The target is a recombinase family protein from Bacillota.

Target sequence: MRKYGYGRVSEKDQNEDRQLTTLREQGIPEEYTFFDEDSGKNFDRPEYQLLKRVMHEGDILFVKSINRFGRNKQDILKEWRWLIYAKIHVVVIDIPILDTRKYEEVIGQLIMDVVLQILKLACRRGT

Starting nanobody (VHH), numbered sequentially along the chain, as is the target: QVQLQESGGGLVQAGDSLRLSCAASGRTSSIISMGWFRQAPGKEREFVAGIRFILDLTHYADFVKGRFTISRDNVKNTVYLQMNSLKPEDTAVYYCAAKTSSRGLTRLSSYAYWGQGTQVTVSS

Predicted structure:
């Protein structure tokens, strides 16, 4: 069982530093942390694709927030389901209920669907 | 605290091969990845190839198209770039770089340490 970290950064380095600090606090070594650049022009995620190739069943992927999986609900759900199907545990640090180690696969998918609906309502409040 | 020394550059003809080496010395235990960048005259420095030391995971720029191979010697902290089927467009100064952060392999700002560079010239 291995812990991995994933993040995405814009050209602003400050957001990357916060993600790195958060991942480090979870005990994830920097060599197991993968970062993509958010160019905004195309959605090219070479580090995420590499990460998907090396993770195995029983591994744990940590991200700070769910928007690291995609820019919209459909993409986020697609990647979440892929990870659950691959039997890779996912931990969303900012939303602890999204720790898939706590749930069976079906329940984990349902909880993500519910959380995404709640987050659409809450995003207006600066959450 | 980390010194990088490139070697193996030179003048070759189109279609030839070269092998670049980069030896890391000093406090090398903090290095998590190494990579090769190149800078042609009048152009910006660009990513060529990188290797993460964990699992020896490699990544290549699209223009490489399978012509170059990055590898390393775990014991010697040395990284190699095997360059095959060289083209005049590959003419540049090639820089070895090392990073100690988990930022992406292709970003210049990810790399804290740089070598002095080695010239590769490919004549037509």
């Amino acid at each position: 069982m291995r812990k991995y970290g994933y993040g995405r950064v814009s050209e602003k380095d400050q957001n990357e530093d916060r993600q790195l600090t958060t991942l480090r606090e979870q005990g994830i070594p920097e060599e197991y942390t993968f970062f993509d650049e958010d160019s905004g022009k195309n959605f090219d995620r070479p580090e995420y694709q590499l990460l998907k190739r090396v993770m195995h069943e029983g591994d744990i992927l940590f991200v700070k927030s769910i928007n690291r999986f995609g820019r919209n609900k459909q993409d986020i759900l697609k990647e979440w389901r892929w990870l659950i199907y691959a039997k890779i545990h996912v931990v969303v640090i900012d939303i602890p209920i999204l720790d898939t180690r706590k749930y069976e696969e079906v329940i984990g998918q349902l909880i993500m669907d519910v959380v995404l609906q709640i987050l659409k309502l809450a995003c207006r409040r600066g959450t | 605290q980390v010194q990088l020394q490139e070697s193996g550059g030179g003048l070759v003809q189109a279609g030839d091969s070269l092998r670049l080496s980069c030896a890391a010395s000093g406090r090398t235990s903090s290095i998590i990845s190494m990579g090769w960048f190149r800078q042609a005259p009048g152009k910006e420095r660009e990513f060529v190839a990188g290797i993460r030391f964990i699992l020896d995971l490699t990544h290549y720029a699209d223009f490489v198209k399978g012509r170059f191979t990055i590898s390393r010697d775990n014991v010697k902290n040395t990284v190699y770039l095997q360059m095959n089927s060289l083209k005049p467009e590959d003419t540049a100064v090639y820089y070895c770089a090392a990073k100690t952060s988990s930022r992406g392999l292709t970003r210049l700002s990810s790399y804290a340490y740089w070598g002095q560079g080695t010239q590769v010239t490919v004549s037509s």

All structures here are computed, and every change in binding reflects how a structure prediction model judges the interface, not a measurement.

The first mutant, I32T with S102T, comes out behind the starting design in the prediction. Ile32 in CDR1 rests on the target's Glu31, while Ser102 in CDR3 lies against target Glu30 and Thr33, its backbone hydrogen-bonded to Glu30. The mutant has no reliable pose, so neither mutation can be singled out.

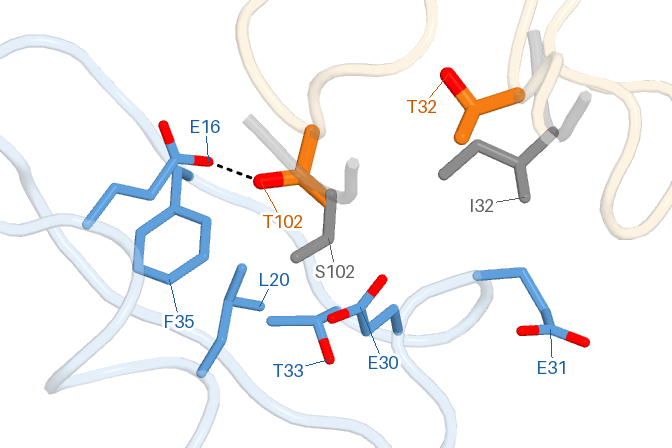
S102T and I32T near target Glu30, Glu31 and Thr33, with old side chains in gray, new ones in orange and target residues in blue. Here and below, any dashes link polar atoms that lie close in one sampled model; a bond that most other predictions lack is treated as absent in the text.

With L57V, H59D and R103Y, the modelled interaction gets weaker. In CDR2, Leu57 covers target Leu50 and Val54 and His59 meets target Pro46; in CDR3, Arg103 forms a salt bridge with target Glu16. Shortening the leucine or losing the charge pair could matter, but the mutant's placement is too uncertain to tell.

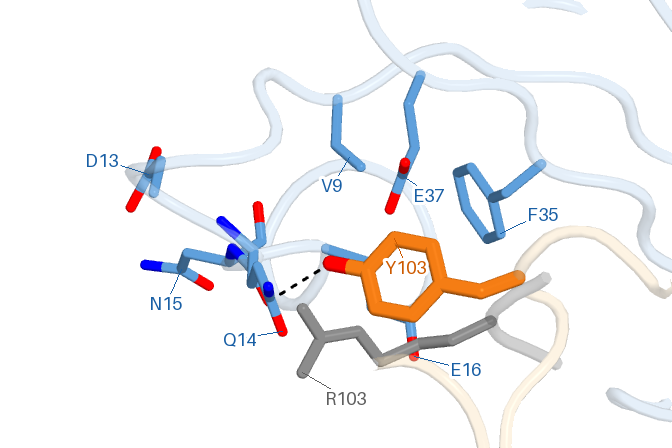
R103Y among target Val9, Glu16, Phe35 and Glu37.

I32N with S102K falls behind in the prediction. A lysine might seem suited to the target's acidic Glu30, but it is much longer than serine, and asparagine removes the nonpolar contact with target Glu31. No dependable pose emerges, and the starting design remains the current lead.

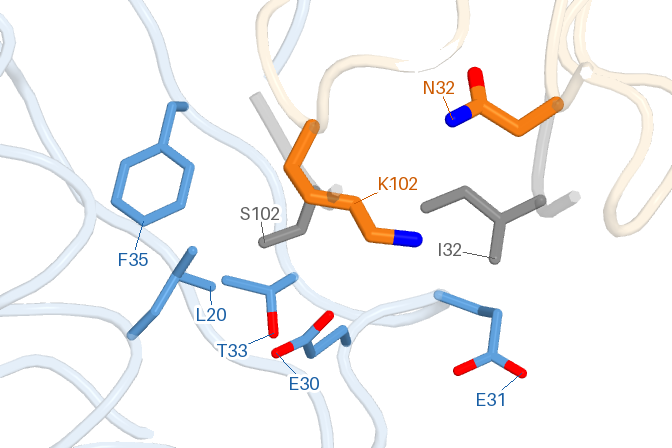
S102K and I32N beside target Glu30, Glu31 and Thr33.

I54H, in CDR2, makes the modelled interaction stronger and becomes the current lead. Ile54 touched the target's loop residues Glu31 and Tyr32; histidine keeps only Glu31. Binder Leu55 now reaches target Tyr32 and Phe34, and Ser102 makes a backbone-to-backbone hydrogen bond with target Phe35, although Ile32 loses Glu31. The gain may come from the polar ring suiting a glutamate neighbor while letting Leu55 settle against the aromatics.

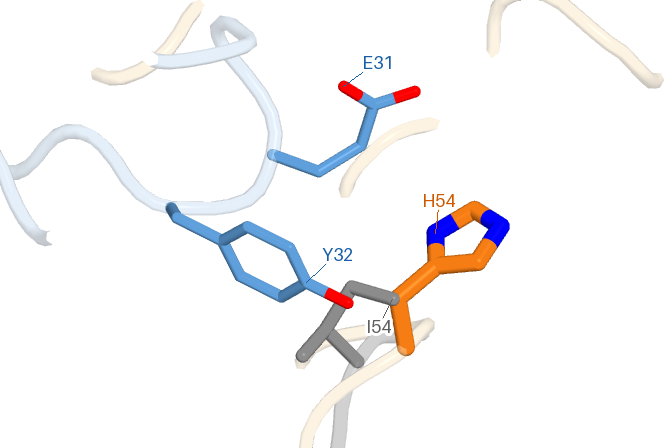
I54H next to target Glu31 and Tyr32.

I32Y alone comes out far behind in the prediction. In the current lead, Ile32 leans on target Glu30. With tyrosine the model cannot place the nanobody reliably, which suggests that the larger side chain is hard to accommodate in these surroundings.

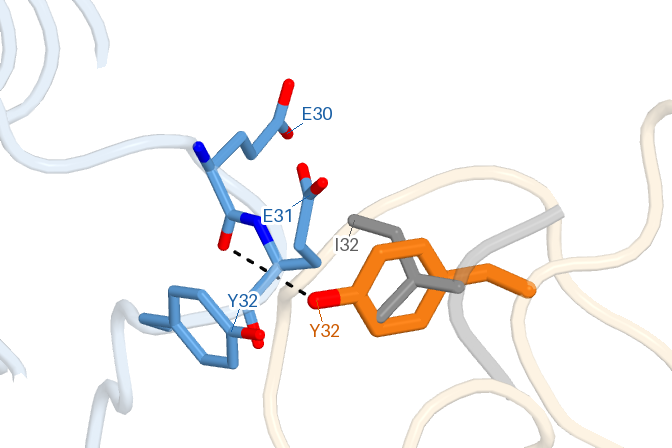
I32Y by target Glu30, Glu31 and Tyr32.

Combining L55I, L57G and S101I weakens the modelled interaction. Leu55 sits against target Tyr4, Tyr32 and Phe34, and Leu57 against target Phe34, Leu50 and Val54, while Ser101 in CDR3 only grazes the target. The new pose is uncertain, but reshaping one leucine and removing the other's side chain plausibly spoils this hydrophobic cluster.

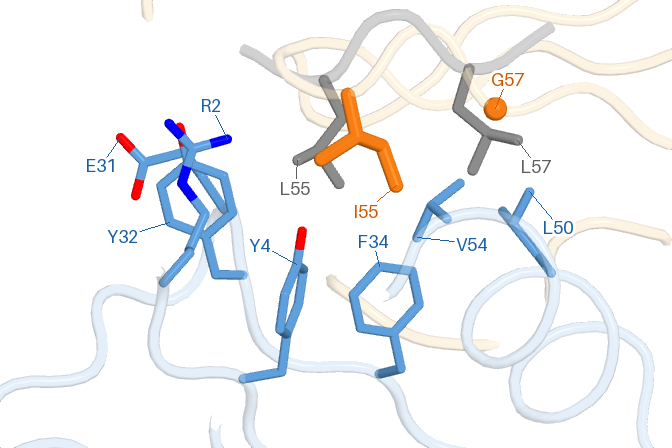
L55I and L57G facing target Tyr4, Tyr32, Phe34, Leu50 and Val54.

The mutant carrying I32Y, H59Y and L105R lands far behind in the prediction. Besides Ile32's contact with target Glu30, it alters His59, which hydrogen-bonds to target Arg53, and Leu105 in CDR3, whose backbone bonds to target Glu47. Both also touch target Leu50. There is no trustworthy pose, and since I32Y alone loses heavily on this lead, little can be said about the other mutations.

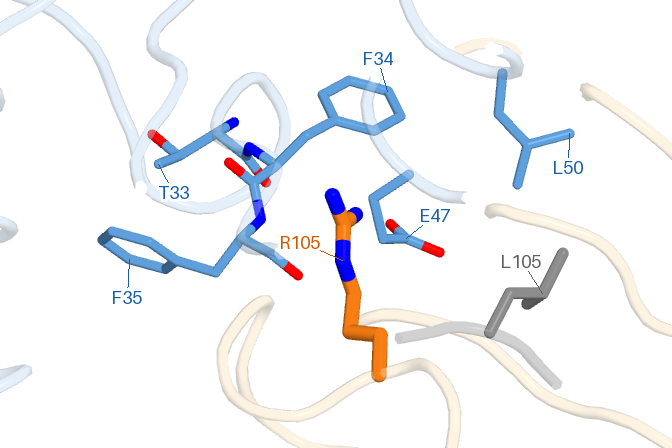
L105R, laid onto the earlier design's pose, near target Phe34, Glu47 and Leu50.

For L55Y with S101V, the modelled interaction is much weaker. Leu55 fits among the target's Tyr4, Tyr32 and Phe34, where another ring may be too bulky. Ser101 merely brushes target Glu16 and Glu30, but without a settled pose the valine cannot be excused.

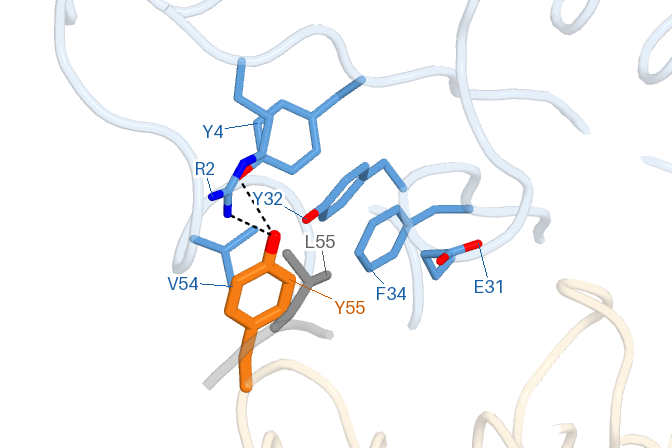
L55Y among target Tyr4, Tyr32 and Phe34.

R103Y with L105G comes out far ahead in the prediction and joins I54H in the current lead. Arg103 had touched target Glu16 and formed a salt bridge with Glu37. Tyrosine instead lies against target Val9, Asp17, Leu20 and Phe35 and hydrogen-bonds to the Leu20 backbone, a largely nonpolar site that suits a ring with a polar tip. Gly105 gives up leucine's contact with target Leu50 and its backbone bond to Glu47. Ser102 trades its bond with target Phe35 for one with Thr33, while Ile32 regains target Glu31 and Leu57 adds target Arg53. Glycine may give CDR3 the freedom to seat the ring, but neither mutation is tested alone, and R103Y earlier lost in different company.

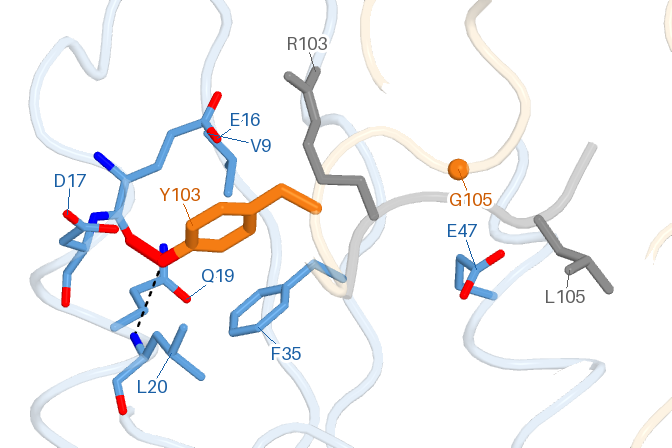
R103Y and L105G with target Val9, Asp17, Leu20, Phe35 and Glu47.

Tried alone on this lead, I32Y makes the modelled interaction much weaker. Ile32 now contacts both Glu30 and Glu31 of the target, and the tyrosine mutant has no credible pose. The altered CDR3 apparently does not make room for it.

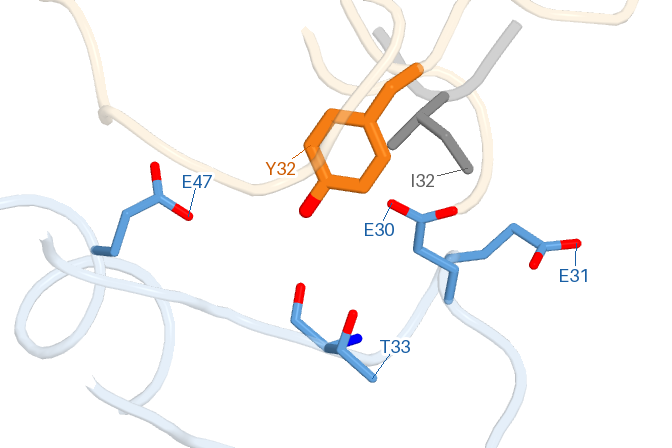
I32Y near target Glu30, Glu31, Thr33 and Glu47.

S33G with H54A comes out behind in the prediction. Binder position 33, in CDR1, makes no lasting contact either way. Ala54 touches target Glu31 and Tyr32, as isoleucine did, and Leu55 slips from target Tyr4 and Phe34 toward Val54. Ile32 also loses target Glu30, and new hydrogen bonds from Ser101 to target Glu30 and Gly105 to target Phe35 do not compensate. This fits the idea that His54 helps position Leu55, though the added glycine could also loosen CDR1.

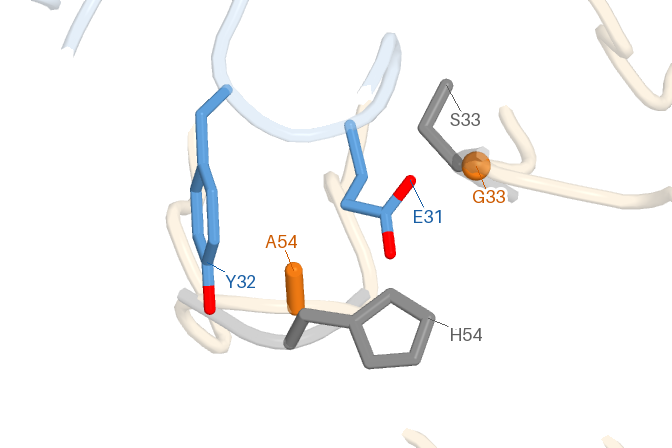
H54A and S33G near target Glu31 and Tyr32.

Together, R52N, L55M and Y103S leave the modelled interaction far weaker. Arg52 in CDR2 hydrogen-bonds to the backbone of target Glu31 and Thr33, rests on Phe34 and forms a salt bridge with Glu47. Asparagine lacks that reach and charge, methionine alters the fit of Leu55 against the target's aromatics, and serine removes the ring from the target's Val9, Leu20 and Phe35. With no reliable pose, the blame cannot be divided.

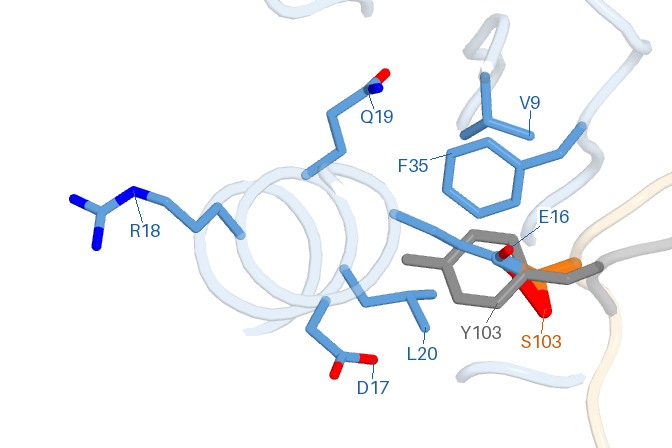
Y103S beside target Val9, Asp17, Leu20 and Phe35.

L57G with S102N falls far behind in the prediction. Glycine strips away Leu57's packing on target Phe34, Leu50, Arg53 and Val54. Asparagine replaces a serine that hydrogen-bonds to target Glu30 and Thr33, probably in tight quarters. Either could account for the unresolved pose.

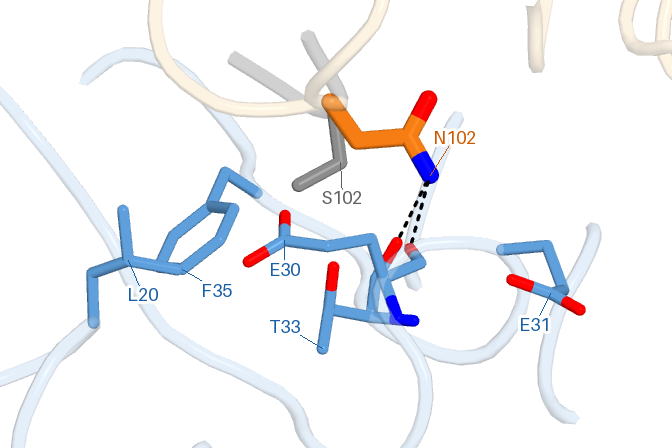
S102N among target Glu30, Thr33 and Phe35.

I32L leaves the modelled interaction about the same. Leucine touches target Glu30 and Glu31 just as isoleucine does, so this position seems indifferent to branching at that size. The current lead keeps Ile32.

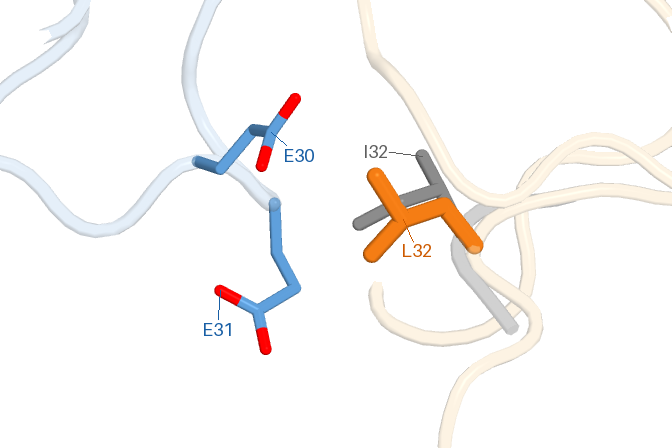
I32L against target Glu30 and Glu31.

The combination of I32Y, R52K and F53L comes out ahead in the prediction and becomes the current lead. Lys52 keeps arginine's contact with target Phe34 and salt bridge with Glu47, but releases the backbone of Glu31 and Thr33. The binder's Tyr32 retains the contacts with target Glu30 and Glu31 and now hydrogen-bonds to that Thr33 backbone itself. Position 53 in CDR2 has no stable target contact before or after. Elsewhere, Arg107 gains packing on target Glu11, while Leu55, Ser102 and Tyr103 lose target Tyr4, Phe35 and Asp17, respectively. Every earlier I32Y mutant kept Arg52, so the slimmer lysine may free a spot that tyrosine needs, although an indirect contribution from F53L cannot be excluded.

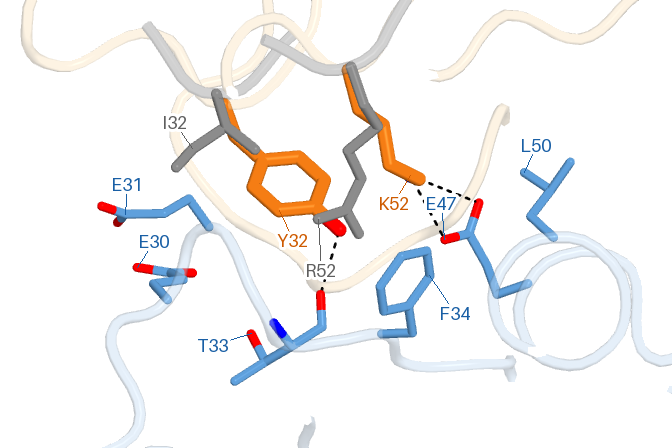
R52K and I32Y with target Glu30, Glu31, Thr33, Phe34 and Glu47.

The modelled interaction gets weaker with Y103N and R107Y. Asn103 keeps target Leu20 and bonds to the Glu16 backbone, but loses tyrosine's contacts with Val9, Gln14 and Phe35. Tyr107, in CDR3, lies along target Val9, Ser10, Glu11 and Glu37 and bonds to the backbone of Val9 and Glu11, yet cannot form arginine's salt bridges with Glu11 and Glu37. Ser102 also loses its packing on target Glu30. The new hydrogen bonds seem a poor exchange for ring packing and charge pairing.

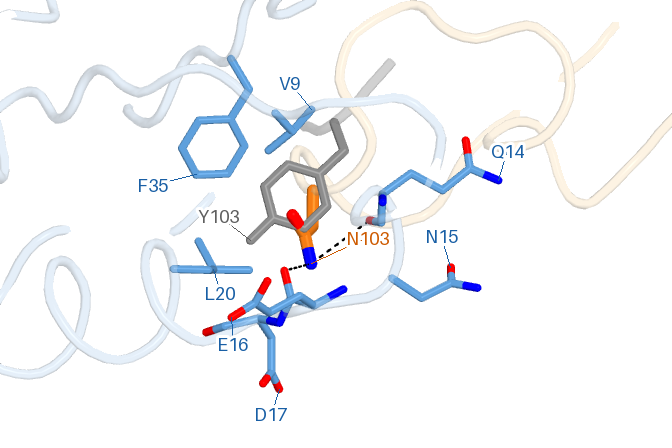
Y103N among target Val9, Gln14, Glu16, Leu20 and Phe35.

The best design overall carries I32Y, R52K, F53L, I54H, R103Y and L105G. It comes out far ahead of the start in the prediction, with a confidently modelled interface.

Final sequence: QVQLQESGGGLVQAGDSLRLSCAASGRTSSIYSMGWFRQAPGKEREFVAGIKLHLDLTHYADFVKGRFTISRDNVKNTVYLQMNSLKPEDTAVYYCAAKTSSYGGTRLSSYAYWGQGTQVTVSS

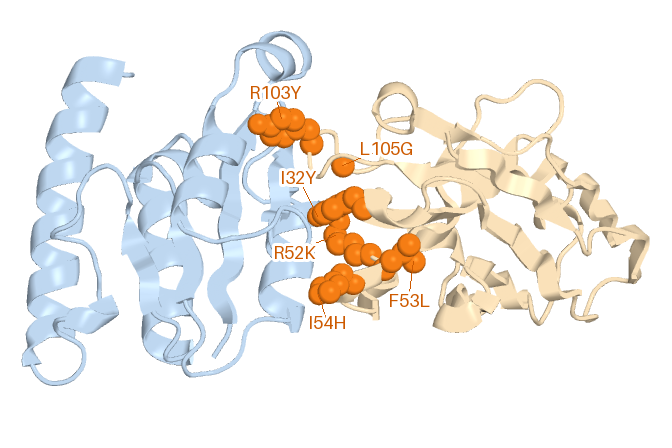
The whole final complex, with the target in pale blue, the binder in pale orange and side chains that differ from the start as orange spheres.

Against this target, the predictions favor nonpolar packing on either side of the strand that runs through its Thr33, Phe34 and Phe35. Leucines at binder positions 55 and 57 cover target Tyr32, Phe34, Leu50 and Val54, with His59 also on Leu50 and the Thr58 backbone bonded to target Arg53. Tyrosine at binder position 103, introduced alongside Gly105, covers target Val9, Gln14, Leu20 and Phe35.

Around these patches, the target's glutamates favor positive or polar partners: Lys52 for Glu47, Arg107 for Glu11 and Glu37, His54 for Glu31, and a small Ser102 for Glu30 and the nearby Thr33. Binder position 32 takes isoleucine or leucine while Arg52 is present; tyrosine is favored there only together with R52K and F53L.

The predictions argue against pairing the binder's Tyr32 with Arg52, replacing Leu55 or Leu57, enlarging Ser102, shrinking Tyr103, and removing the charge at 52 or 107. Apart from the Tyr32 result, these warnings come from mutants with several mutations at once, so each is provisional.